# Side-chain changes in a minibinder against a Pseudomonas DUF1090 protein

The target was a DUF1090 domain-containing protein from Pseudomonas.

Target sequence: MHKPLLVSALLLTSALAYAAGSATQPLSGCAGKRHAISEQLEIAKSYGNSNQQAGLEKELKAVEEHCNDADLRAEREAKVVKAVEEVDEREMDLREALAEGNQNDISKRQHKLQESRTELQRARDELGQ

Starting binder sequence: GLLFEIEVDGYPFRVFKAKNRLVVILFQDVSGEHVEIFDYDPDDPEKNKKKALKIAEKKVKQIKKAQQ

All structures described here were modelled, and every effect on binding is a prediction drawn from them rather than a measurement.

## Strands 2 and 3 and their connecting loop

The first variant, Phe16→Lys + Leu22→Tyr, was predicted to be strongly deleterious. In the starting binder, Phe16 on strand 2 lay against target Glu77 and Val81, and Leu22 on strand 3 against target Asp88. The variant could not be placed reliably on the target. A charge beside a nonpolar valine, or a bulky ring at position 22, may have disturbed the fit.

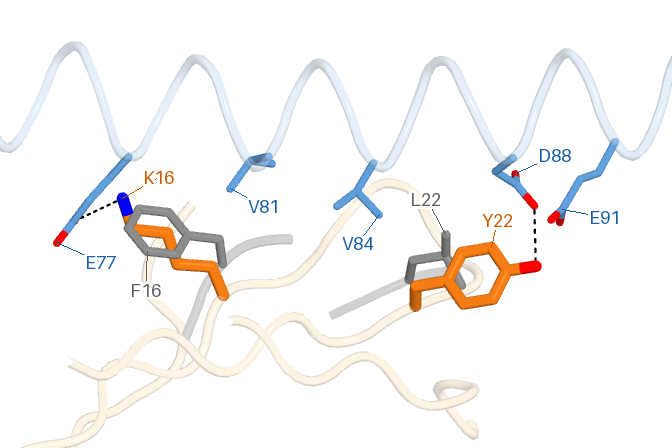
Phe16→Lys + Leu22→Tyr, with old side chains in gray, new ones in orange, and target Glu77, Val81, Val84, Asp88 and Glu91 in blue. These views use one predicted model apiece and draw its polar contacts as dashes; only those that persist from model to model count as bonds in the text.

Arg14→Tyr + Leu22→Asp also ranked far lower than the starting sequence and gave no dependable complex. Arg14, on strand 2, had formed a salt bridge with target Glu77, despite lying near the like charge of target Arg73. Tyrosine could not supply that bridge, and aspartate at position 22 might have been repelled by target Asp88.

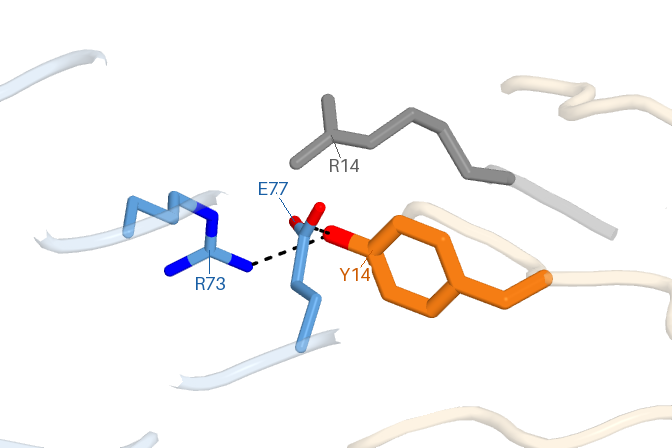
Arg14→Tyr beside target Arg73 and Glu77.

The calculation strongly disfavored Ala18→Asn + Lys19→Tyr. Ala18 on strand 2 had only grazed the target, whereas Lys19 in the following loop had made a backbone hydrogen bond to target Glu85 and a salt bridge with Glu89. No credible binding mode emerged, possibly because this acidic patch had lost its positive partner, although the asparagine may also have contributed.

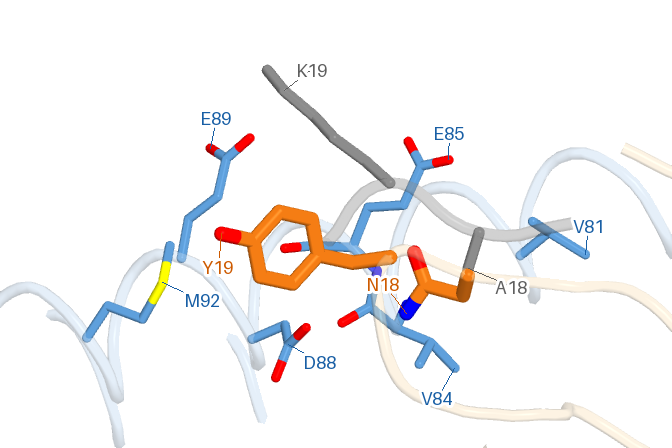
Ala18→Asn + Lys19→Tyr with target Val81, Val84, Glu85, Asp88 and Glu89.

Lys19→Arg + Arg21→Lys was predicted to improve binding. Arg19 still lay along target Glu85 and Glu89 but formed its salt bridge with Asp88. On strand 3, Lys21 reached target Val84, where Arg21 had made no consistent contact. The binder also shifted: Leu22 and Val24 lost their contacts, Val23 and Ile25 settled against target Val84 and Glu77 respectively, and Leu26 exchanged packing on target Glu77 for a backbone hydrogen bond to target Arg73. Since both changes preserved charge, side-chain shape and reach probably mattered. The pair was carried forward in the parent sequence, the best design so far.

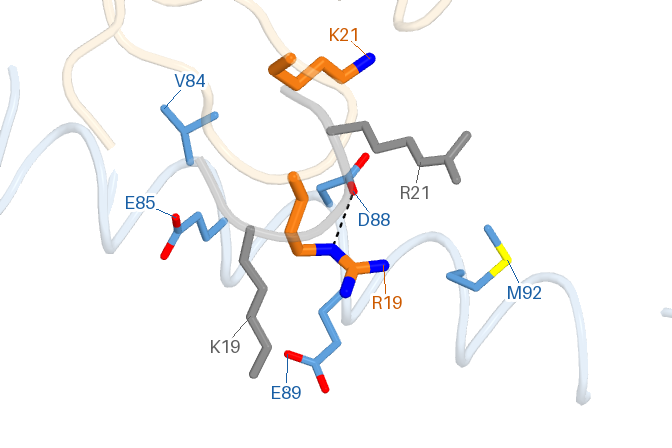
Lys19→Arg + Arg21→Lys facing target Val84, Glu85, Asp88 and Glu89.

On this new background, the predicted effect of Val23→Ile was negative. The larger strand 3 side chain kept its contact with target Val84 and added Val81, but binder Glu33 lost its packing and salt bridge with target Arg124. Extra bulk here may have altered how the rest of the sheet was seated.

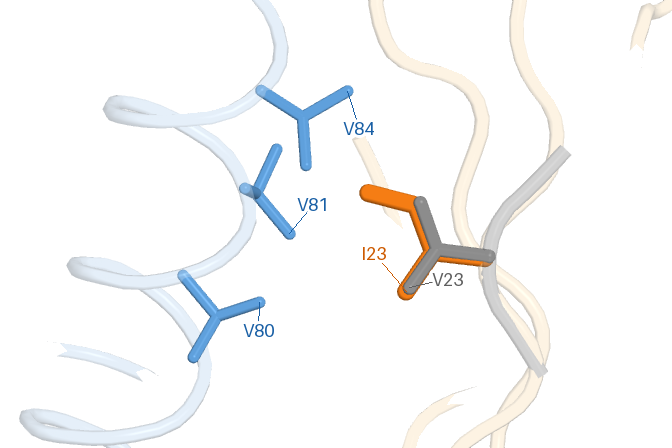
Val23→Ile near target Val80, Val81 and Val84, with the old binder superposed on the new pose.

Asn20→Tyr was predicted to be neutral and was not retained. The loop asparagine had formed a hydrogen bond with target Asp88, and tyrosine bonded to the same residue through its backbone, which may explain why so different a side chain was tolerated.

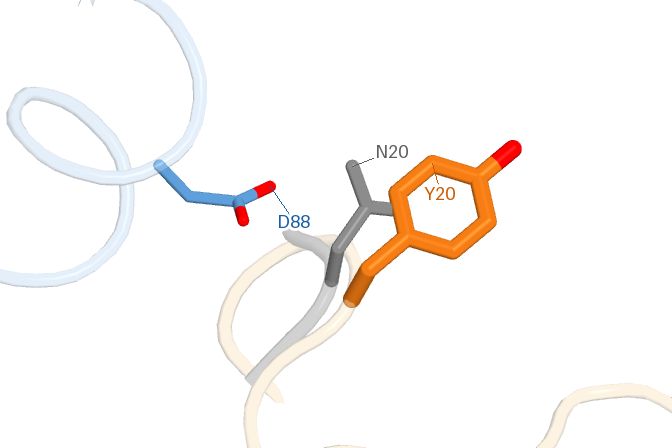
Asn20→Tyr beside target Asp88, with the old binder superposed on the new pose.

## The sheet face and loop against the target helices

Arg14→Tyr, now made alone, was predicted to impair binding severely. In the parent sequence Arg14 formed a salt bridge with target Glu77, and with tyrosine in its place the binder found no reliable position. This variant isolated the importance of the arginine, most likely as a charge anchor for strand 2.

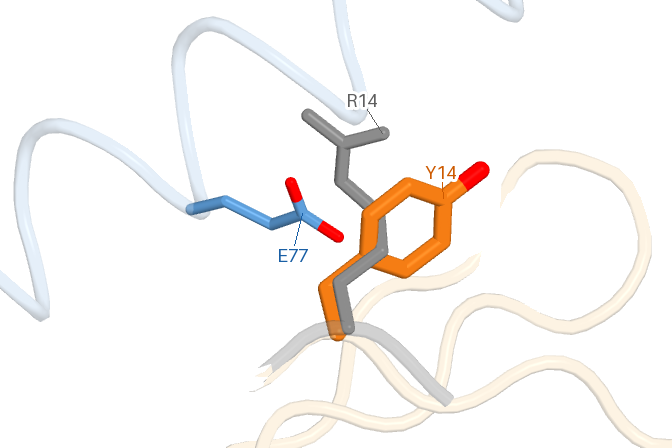
Arg14→Tyr and target Glu77, with the variant superposed on the parent pose.

Phe16→Ile + Leu26→Lys ranked lower than the parent sequence. Ile16 touched target Glu77 and Val81 as phenylalanine had, but Lys26 on strand 3 lacked the backbone hydrogen bond from Leu26 to target Arg73. Binder Glu33 again disengaged from target Arg124, while binder Val30 gained a contact with target Asp69. Either the branched shape of isoleucine or a positive charge near Arg73 could have been responsible.

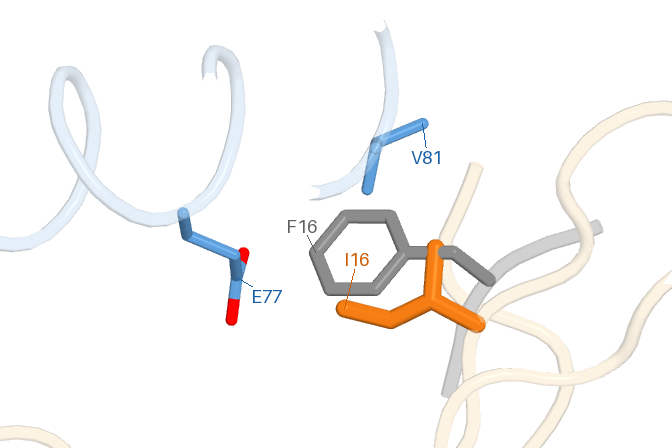
Phe16→Ile against target Glu77 and Val81.

The calculation was essentially indifferent to Phe16→Leu + Val35→Gln, and the parent sequence stood. Leu16 preserved the contacts with target Glu77 and Val81, suggesting that an aromatic ring was not essential. On strand 4, Gln35 gave up valine's packing against target Val80, kept the backbone hydrogen bond to target Arg124, bonded further to that arginine and reached Leu127. Binder Arg19 meanwhile lost packing against target Asp88 and Glu89, so gains and losses may have cancelled.

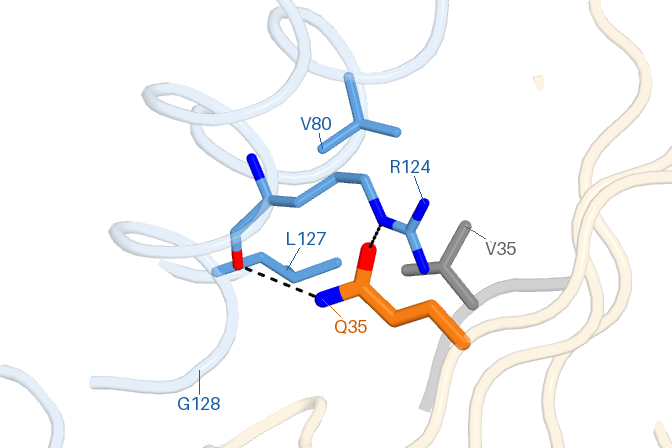
Val35→Gln among target Val80, Arg124, Leu127 and Gly128.

For Asn20→Gly + Gly32→Ala, the predicted effect was strongly negative. Gly20 lost the hydrogen bond to target Asp88. Gly32 on strand 4 had merely brushed target Gly128, and although Ala32 made a backbone hydrogen bond to target Arg124, binder Glu33 lost its salt bridge to that residue. A more flexible loop, or a methyl group where the backbone needed glycine's freedom, could account for the result.

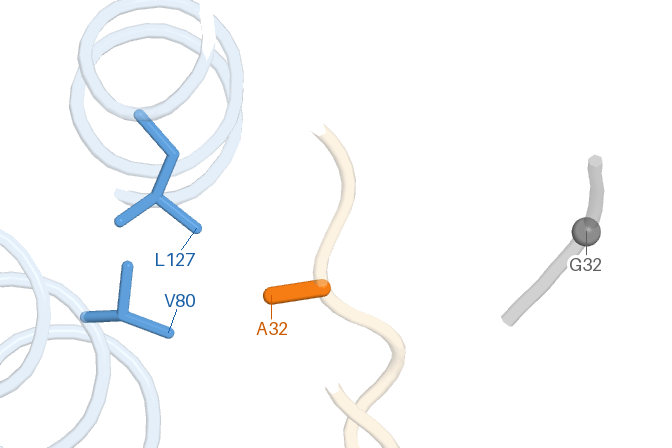
Gly32→Ala near target Val80 and Leu127, with the old binder superposed on the new pose.

Ala18→Ile + Phe27→Tyr was predicted to be highly deleterious. Ile18 added target Val81 to alanine's contacts with Val84 and Glu85. On strand 3, Phe27 had rested against target Arg73 and Glu77, whereas Tyr27 hydrogen-bonded to Glu77 and left Arg73. The binder moved, losing the links from Asn20, Ile25 and Leu26 to target Asp88, Glu77 and Arg73 respectively. The new local contacts apparently came at the expense of the overall fit.

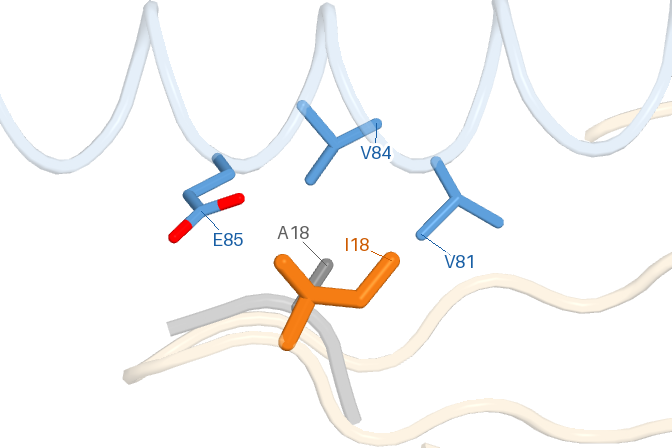
Ala18→Ile with target Val81, Val84 and Glu85, the old binder superposed on the new pose.

Ile25→Tyr ranked far lower. Ile25 on strand 3 had touched target Glu77, Val80 and Leu127, spanning two helical segments, and the variant yielded no trustworthy complex. The site was probably too confined for a large ring with a polar tip.

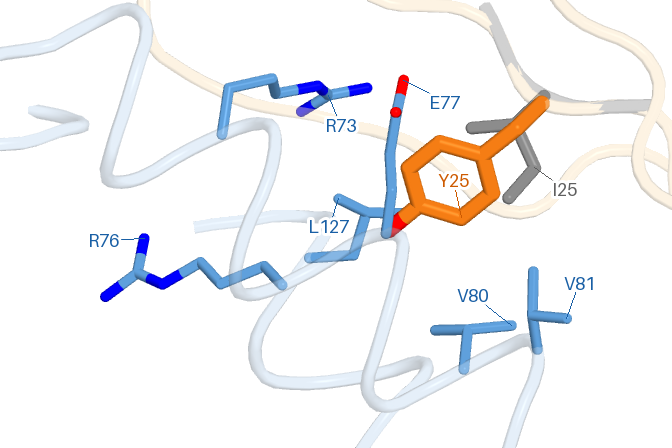
Ile25→Tyr among target Arg73, Glu77, Val80 and Leu127, with the variant superposed on the parent pose.

## Strands 3 and 4 around target Arg73, Val84 and Arg124

Ile25→Leu + Glu33→Arg was disfavored by the calculation. Leu25 kept contact with target Glu77 but not with Val80 or Leu127. On strand 4, the charge reversal replaced a salt bridge to target Arg124 with a glancing contact, and binder Ala18 and Asn20 also lost interactions. Poorer nonpolar packing and charge repulsion were both plausible causes, and the variant did not separate them.

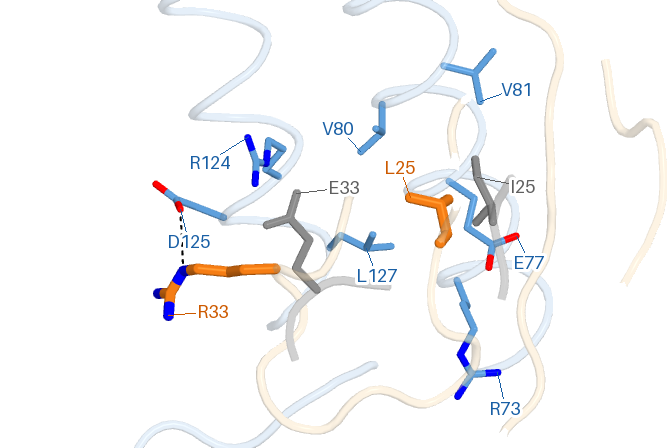
Ile25→Leu + Glu33→Arg with target Glu77, Val80, Arg124 and Leu127.

Arg14→Ile + Val35→Ser was predicted to impair binding greatly, and its placement on the target was unresolved. Removing the salt bridge from Arg14 to target Glu77 may have sufficed, as the earlier tyrosine change suggested. A small polar serine would also be a poor substitute for Val35 against target Val80.

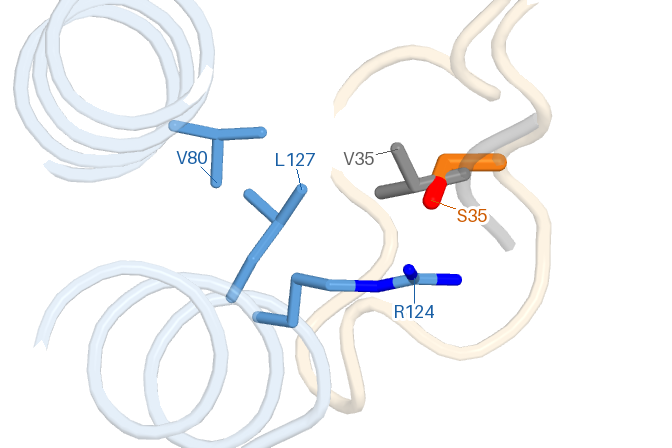
Val35→Ser near target Val80, Arg124 and Leu127, with the variant superposed on the parent pose.

Ile37→Leu had a negative predicted effect. Both isomers touched target Val84 from strand 4, but with leucine, binder Lys21 no longer did so, and binder Asn20 and Glu33 lost their respective hydrogen bond to target Asp88 and packing against Arg124. The branching of isoleucine may therefore have helped to position the surrounding interface.

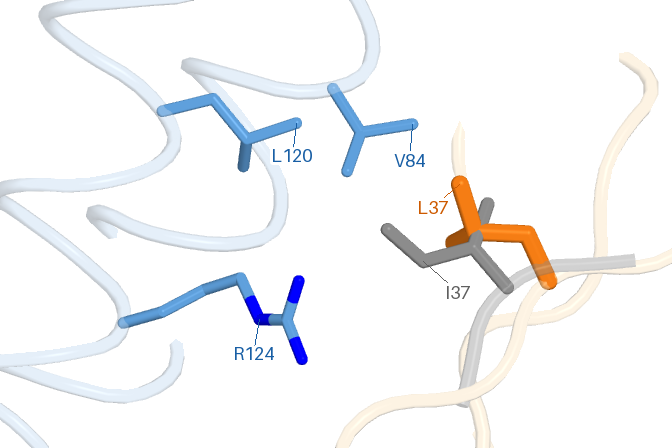
Ile37→Leu beside target Val84, Leu120 and Arg124.

His34→Val was predicted to be beneficial. The strand 4 histidine had made no persistent contact, whereas Val34 lay against target Arg124 and formed a backbone hydrogen bond to it. The binder shifted, bringing its Val30 against target Ser28 and Gly29 and packing its Arg14 against target Glu77. In exchange, binder Ile25, Leu26 and Glu33 gave up contacts with target Glu77, Arg73 and Arg124 respectively. Valine favors β-strands and can pack along the aliphatic stem of an arginine, either of which may have helped. The change joined the parent sequence.

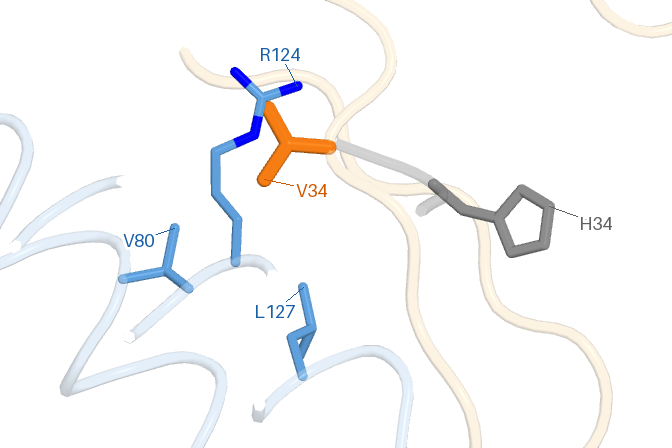
His34→Val with target Val80, Arg124 and Leu127.

Phe27→Leu ranked higher than that updated parent sequence and was kept. Phenylalanine had touched target Arg73, Glu77 and Leu127, while leucine touched only Arg73. However, binder Gln28 and Ser31 in the adjoining loop gained backbone hydrogen bonds to that arginine. The smaller side chain may have let the loop settle around it, outweighing the fact that binder Arg14 lost packing against target Glu77 and lay near the like charge of Arg73.

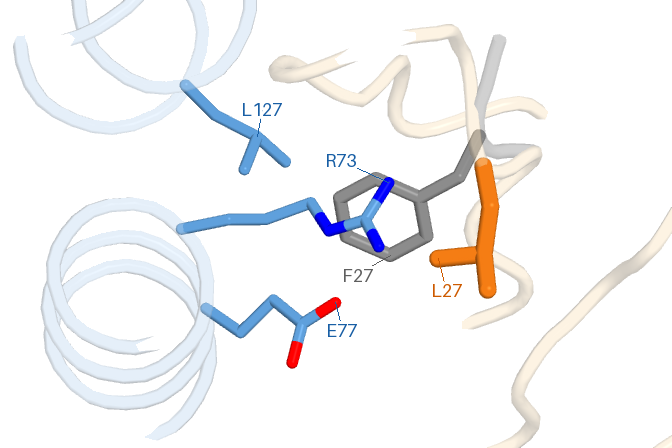
Phe27→Leu near target Arg73, Glu77 and Leu127.

## The interface as a whole

The best design combined Lys19→Arg + Arg21→Lys + Phe27→Leu + His34→Val. It ranked far higher than the starting sequence, and its interface was predicted with confidence.

Final binder sequence: GLLFEIEVDGYPFRVFKARNKLVVILLQDVSGEVVEIFDYDPDDPEKNKKKALKIAEKKVKQIKKAQQ

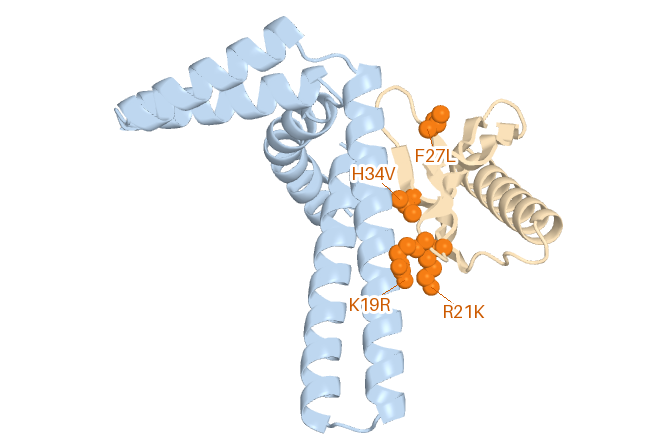
The final complex, with the target in pale blue, the binder in pale orange and the side chains that differ from the start as orange spheres.

Against this target, the predictions favored a nonpolar sheet face bordered by positive charges. Binder Phe16, Ala18, Val23, Ile25, Val34 and Ile37 covered a surface that included target Val80, Val81, Val84 and Leu127. Binder Arg14 paired with target Glu77, Arg19 with Asp88, and Lys21 with Asp88 and Glu91, while Asn20 hydrogen-bonded to Asp88. Leucine at binder position 27 and valine at 34 were preferred, and each was accompanied by new backbone hydrogen bonds, to target Arg73 and Arg124 respectively. Binder Gly32 bonded to the backbone of target Leu127 and Gly128.

The clearest changes to avoid were tyrosine in place of binder Arg14 or Ile25, followed by added bulk at 23 and altered branching at 37. Paired changes argued less directly against lysine at 16 or 26, larger residues at 18 or 32, loss of the positive charge at 19, glycine at 20 and arginine at 33. Overall, the predictions favored side chains that suited the seating of the whole sheet over those that merely added contacts of their own.